The target was a bacterial protein containing a DUF4162 domain, and the sequence used may cover only one domain of it. The site spanned several helical segments and the loops and strands beside them, mixing charged side chains with hydrophobic patches. The binder was an antibody Fv. All structures and binding effects here were model predictions, and experiments might tell a different story.

Target sequence: MDEADRCSRVGLMYQGQMLLQETPKNIRDLVPGDMIEIVPDDRLAAEKVLEDIPGVIEIQNYGERLHVIVDSGNQRIKKIKKSLRKNGLKIQDINITSPKMEEAFIHLIQDKIKGSSSELPGEEDKSGS

Starting Fv: VH: QVQLQESGPGLVAPSQSLSITCTVSGFPLEDYLLNWVRQPPGKGLEWLGMIDLDSNTYYNSALKSRLSISKDNSKSQVFLKMNSLHTDDTARYYCARLYGGYLLYWGQGTTLTVSS VL: DIVLTQSPASLSASVGETVTITCRASGNIGFRLAWYQQKQGKSPQLLVYSALLLADGVPSRFSGSGSGTQYSLKINSLQPEDFGSYYCQHKDKDIFTFGGGTKLEIK

Heavy-chain residues carry the prefix H:, light-chain residues carry L:, and target residues have none. Numbering is sequential along each chain and follows no antibody scheme.

In the starting model, CDR-H1 and CDR-H2 met P54 and the helix bearing Q75, R76, K78 and K79, while CDR-H3 reached I57. The light chain covered E22, the helical residues N26, D29 and L30, and another helix at L108 and D111. This design was the first baseline, and each round was compared with the best design up to that point.

## Round 1: L:F31L

It seemed from the prediction that L:F31L, placed in the starting design, was strongly favorable to binding. The CDR-L1 phenylalanine had rested against E22, N26, D29 and L30. Leucine gave up E22, kept the others and added a backbone hydrogen bond to D29.

The pose shifted, and CDR-L2 moved with it. L:S50 gained a hydrogen bond to the D29 backbone, L:L52 left L30, L:L53 exchanged D111 for L30, and L:D56 came near the similarly charged D111. The smaller side chain probably let the light chain settle closer to the helix at D29. This design became the baseline.

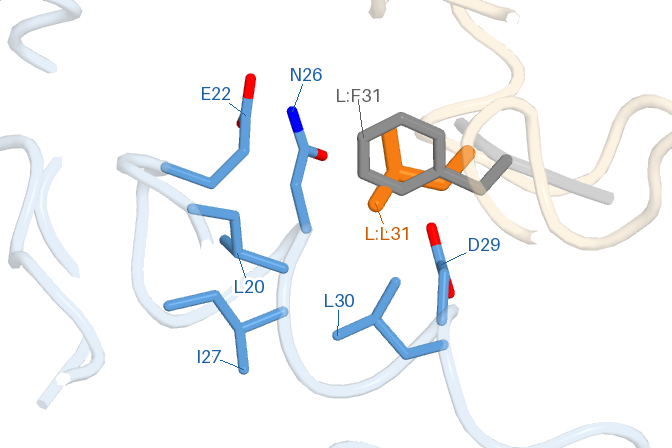
L:F31L beside target N26, D29 and L30, with the old side chain in gray, the new one in orange and target residues in blue. Dashes in these pictures mark polar contacts in a single prediction; the text follows the consensus of the predictions, so the two can differ.

## Round 2: H:G100F and L:L53K

Scoring H:G100F with L:L53K suggested much poorer binding, and the model could no longer place the Fv reliably. H:G100 in CDR-H3 had grazed P32, G33 and D71, while L:L53 had leaned on L30. A ring may have crowded the space beside the glycine, or lysine may have brought charge to a hydrophobic contact. The pairing left the cause open, and both were dropped.

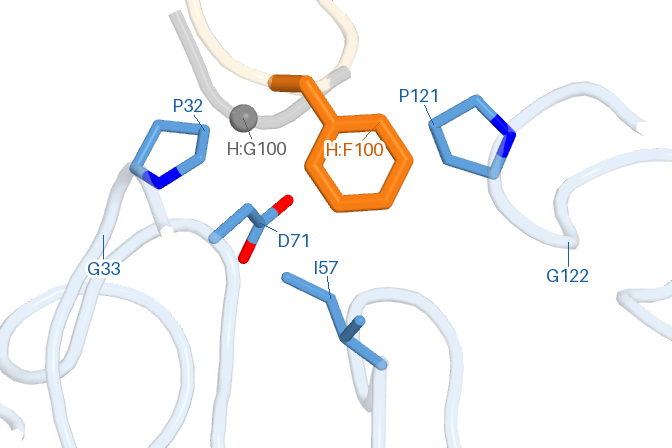
H:G100F near target P32, G33, I57 and D71.

## Round 3: L:R32Y

As a result of L:R32Y, much of the predicted affinity was lost, and no dependable pose remained. The CDR-L1 arginine had lain against D29 and formed a salt bridge with it. Tyrosine offers bulk and a hydroxyl but no positive charge, so this single mutation implied that the charge pair was an important anchor. Arginine stayed.

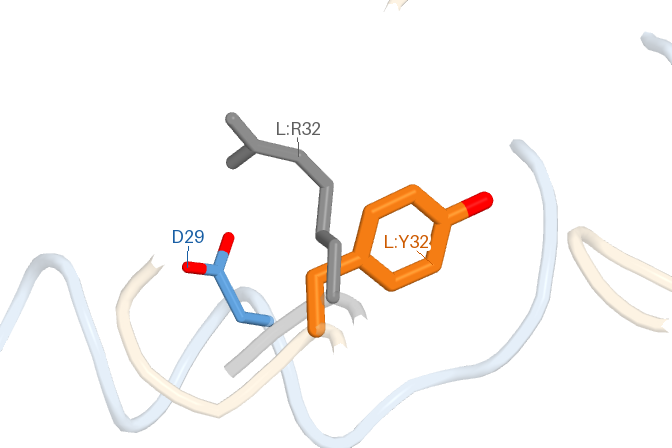
L:R32Y next to target D29.

## Round 4: H:Y99W

In the model, H:Y99W seemed inconsequential for binding. The CDR-H3 tyrosine had only brushed P32 and I57, whereas tryptophan packed against both in a shifted pose. A larger ring suits such nonpolar partners, but the closer contact brought no clear benefit, and the baseline stood.

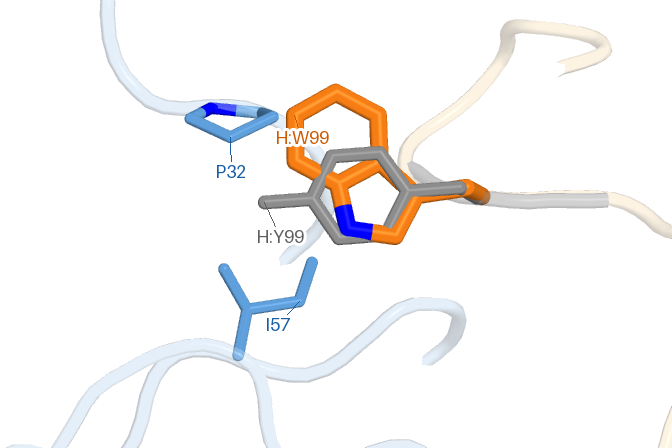
H:Y99W with target P32 and I57.

## Round 5: H:G100S and L:L53F

Scoring H:G100S with L:L53F pointed to far weaker binding, with the placement of the Fv uncertain. These were the positions of round 2, now with a small polar residue near P32, G33 and D71 and an uncharged ring in place of the leucine on L30. The loop may have needed the backbone freedom of glycine, or L30 may have suited the shape of leucine. Neither idea was tested alone, and the pair was discarded.

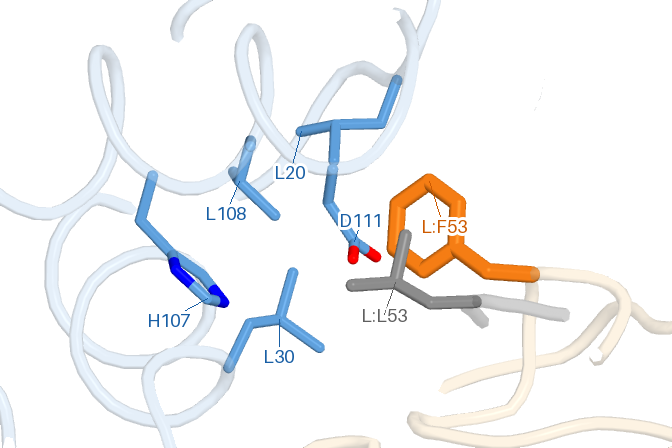
L:L53F among target L30, H107, L108 and D111.

## Round 6: H:Y102G and L:L31H

With H:Y102G and L:L31H, predicted affinity fell sharply and the model found no convincing complex. H:Y102 had touched P32 only lightly, though replacing it with glycine could have loosened CDR-H3. L:L31 had been well seated on N26, D29 and L30, where a polar, rigid histidine may have fitted poorly. Either could have been responsible, and neither was kept.

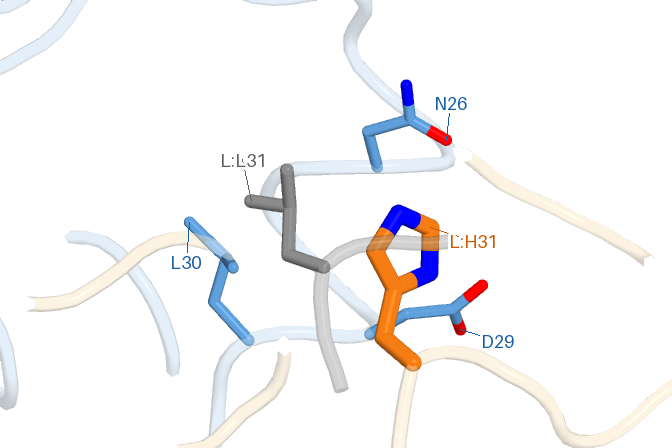
L:L31H facing target N26, D29 and L30.

## Round 7: L:L31E and L:L53I

Placed in the baseline, L:L31E and L:L53I appeared highly unfavorable to modelled binding, again leaving no trustworthy pose. Both leucines had contacted L30. Glutamate at L:31 would have put a negative charge beside D29, a plausible source of repulsion. Isoleucine is a milder change, but it branches nearer the backbone and could also have disturbed the fit. Both leucines were retained.

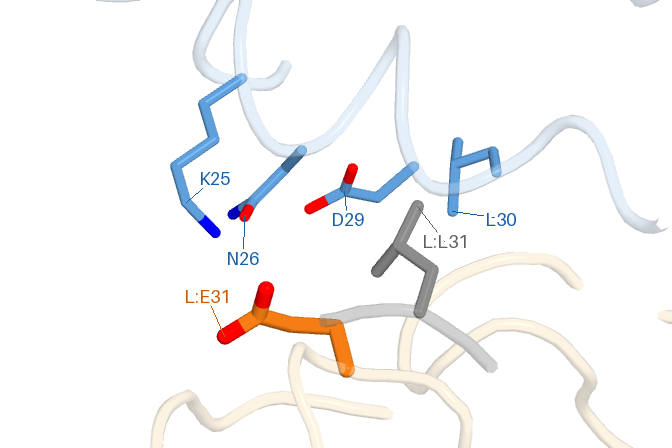
L:L31E near target K25, N26, D29 and L30.

## Round 8: H:G101K

Scoring H:G101K suggested better binding to the target. The glycine had made no lasting contact. With lysine the pose shifted, and this CDR-H3 residue formed a backbone-to-backbone hydrogen bond with P32. That bond did not use the lysine's charge, so the benefit may have come from settling the loop into a shape that matched the target's main chain. The mutation entered the baseline.

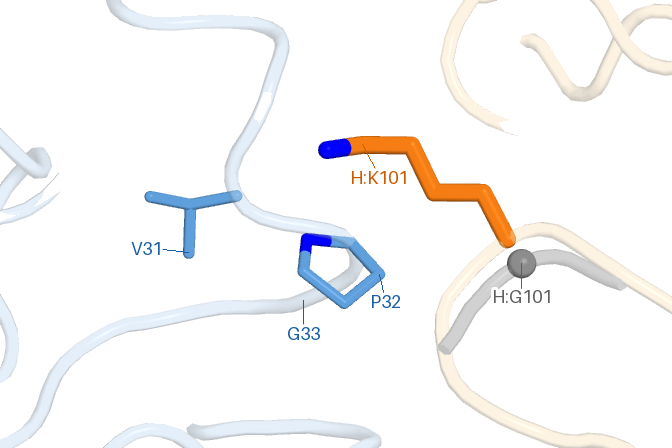
H:G101K alongside target V31, P32 and G33.

## Round 9: H:Y32D and H:Y105D

As a result of H:Y32D and H:Y105D, predicted affinity was neither gained nor lost. H:Y32 had rested on P54 and H:Y105 had skimmed E123, while neither aspartate held a steady contact. The pose moved and H:Y99 closed onto P32, which may have offset the losses. Neither tyrosine looked essential, but the baseline kept both.

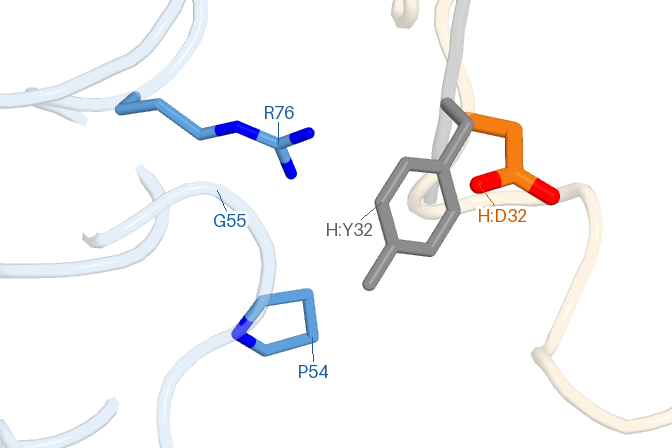
H:Y32D near target P54, G55 and R76.

## Round 10: L:D56G

L:D56G seemed to make little difference to predicted binding. The CDR-L2 aspartate had been in a mixed environment, close to the negative D111 yet forming a salt bridge with K114. Glycine removed both interactions, and a hydrogen bond from framework residue L:S67 to E22 also disappeared. The relief and the losses may have roughly cancelled. Aspartate remained.

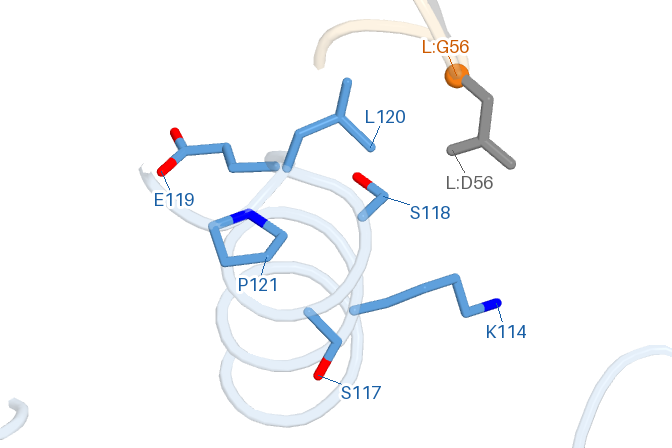
Position of L:D56G, with target K114 and the S117 to P121 stretch.

## Round 11: H:G100L and H:L104V

Scoring H:G100L with H:L104V indicated poorer binding. Leucine at H:100 packed against P32 and I57, where glycine had made only glancing contacts, and H:104 had no steady target contact before or after. However, H:K101 lost its backbone hydrogen bond to P32 and merely lay against it.

The added hydrophobic contact apparently did not repay the lost bond, although either mutation could have altered the loop. The pair was set aside.

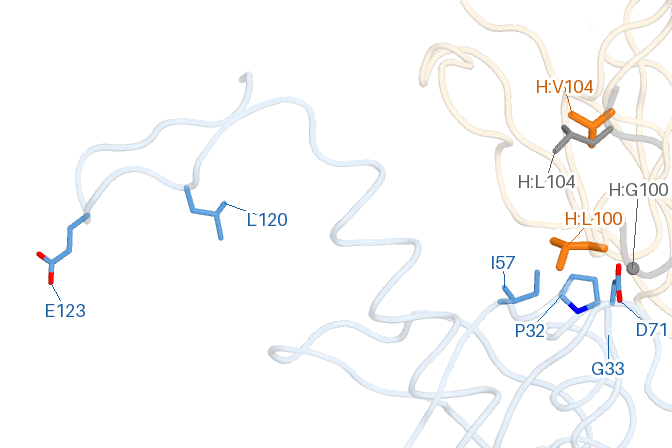
H:G100L and H:L104V, with target P32, G33, I57 and D71.

## Round 12: H:Y99W and L:D92E

As a result of H:Y99W and L:D92E, affinity was gained in the model. Tyrosine at H:99 had contacted I57, and tryptophan covered both I57 and P32. In CDR-L3, neither aspartate nor glutamate at L:92 engaged the target steadily.

Tryptophan made the visible difference, yet alone it had been neutral in round 4, before H:G101K. It may have fitted better beside the altered H:101, or L:D92E may have helped indirectly. Both were carried forward.

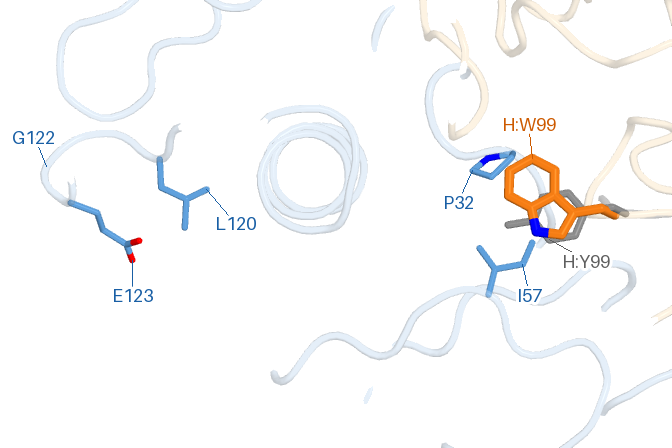
H:Y99W with target P32, I57 and nearby L120.

## Round 13: L:D56R

Added to this baseline, L:D56R appeared to leave predicted binding about where it was. Aspartate had sat near D111. Arginine instead lay along K114 and hydrogen-bonded to its backbone, but also brought its own positive charge close to that lysine. One repulsion had probably replaced another, and the mutation was not adopted.

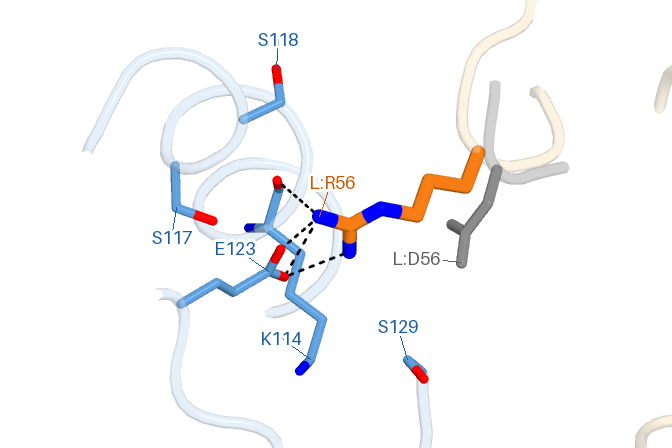
L:D56R near target K114, S117 and S118.

## Round 14: H:L53W and H:K101Q

Scoring H:L53W with H:K101Q suggested weaker binding. The CDR-H2 leucine had contacted Q75 and R76 and made a backbone hydrogen bond to Q75. Tryptophan lay against S72 and Q75 without that bond, and neighboring H:D52 lost both its hydrogen bond and its packing with Q75. Glutamine at H:101 preserved the backbone bond to P32, trading contact with G33 for a hydrogen bond to the D71 backbone.

The disruption around Q75 was the likelier cause, though the mutations were not separated. The baseline was unchanged.

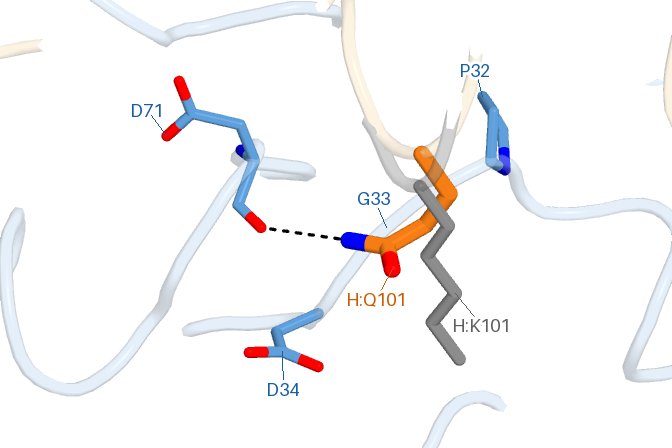
H:K101Q among target P32, G33, D34 and D71.

## Round 15: H:L33M and H:D54Y

With H:L33M and H:D54Y, predicted affinity rose. In CDR-H1, the longer, flexible methionine kept leucine's contact with Q75 and also reached D71. H:D54, which had paired with K78 at the start, by now only grazed Q75. Tyrosine there packed against Q75 and hydrogen-bonded to its backbone, and the pose shifted. Fuller enclosure of Q75 plausibly explained the gain, with each mutation's share unknown. Both joined the baseline.

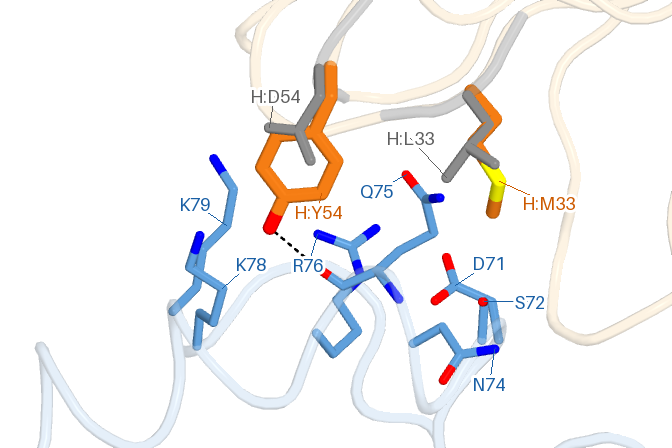
H:L33M and H:D54Y around target D71, Q75 and K78.

## Round 16: L:D56R

Retested in the new baseline, L:D56R again seemed inconsequential for modelled binding. The like-charge approach to D111 went away, arginine rested against K114 and E119, and L:L53 picked up L108. The contacts did not explain why this brought no gain, and aspartate was kept.

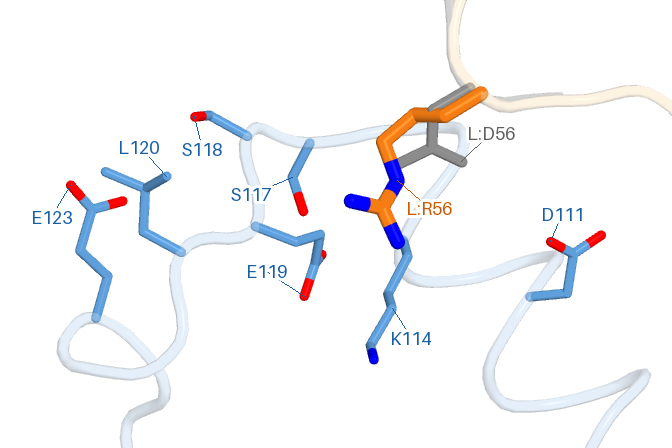
L:D56R with target D111, K114 and E119.

## The resulting design

The best design came from round 15 and was predicted, with a confident interface, to bind far better than the start. It carried H:L33M, H:D54Y, H:Y99W, H:G101K, L:F31L and L:D92E.

Final Fv: VH: QVQLQESGPGLVAPSQSLSITCTVSGFPLEDYMLNWVRQPPGKGLEWLGMIDLYSNTYYNSALKSRLSISKDNSKSQVFLKMNSLHTDDTARYYCARLWGKYLLYWGQGTTLTVSS VL: DIVLTQSPASLSASVGETVTITCRASGNIGLRLAWYQQKQGKSPQLLVYSALLLADGVPSRFSGSGSGTQYSLKINSLQPEDFGSYYCQHKEKDIFTFGGGTKLEIK

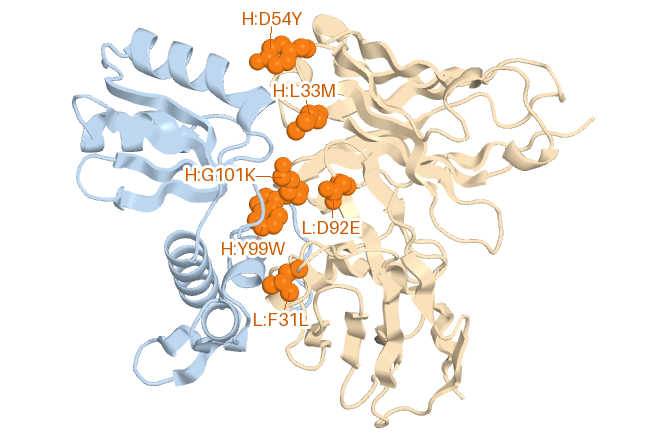
The final complex, with the target in pale blue, the binder in pale orange and side chains that differ from the start as orange spheres.

## What the target favored

At N26, D29 and L30, the predictions favored a compact hydrophobic residue at L:31, where leucine gave the only large gain, and arginine at L:32 to pair with D29. L:S50 bonded to the backbone of this helix, and L:L53 covered L30.

Around P32, they favored a CDR-H3 that met the target backbone through H:101, whose lysine also formed a salt bridge with D34 in the final model. An aromatic residue at H:99 suited P32 and I57. At Q75, the preferred arrangement combined packing from H:M33 with packing and hydrogen bonds from H:D52, H:L53 and H:Y54, while H:D31 paired with K79.

The clearest thing to avoid was losing the arginine opposite D29. Polar residues at L:31, tryptophan at H:53, and any replacement tried at H:G100 or L:L53 also accompanied predicted losses, though always alongside a second mutation. L:56 tolerated acid, base or glycine and offered little to gain. Overall, the predictions favored side chains that added contact while preserving the backbone hydrogen bonds at D29, P32 and Q75.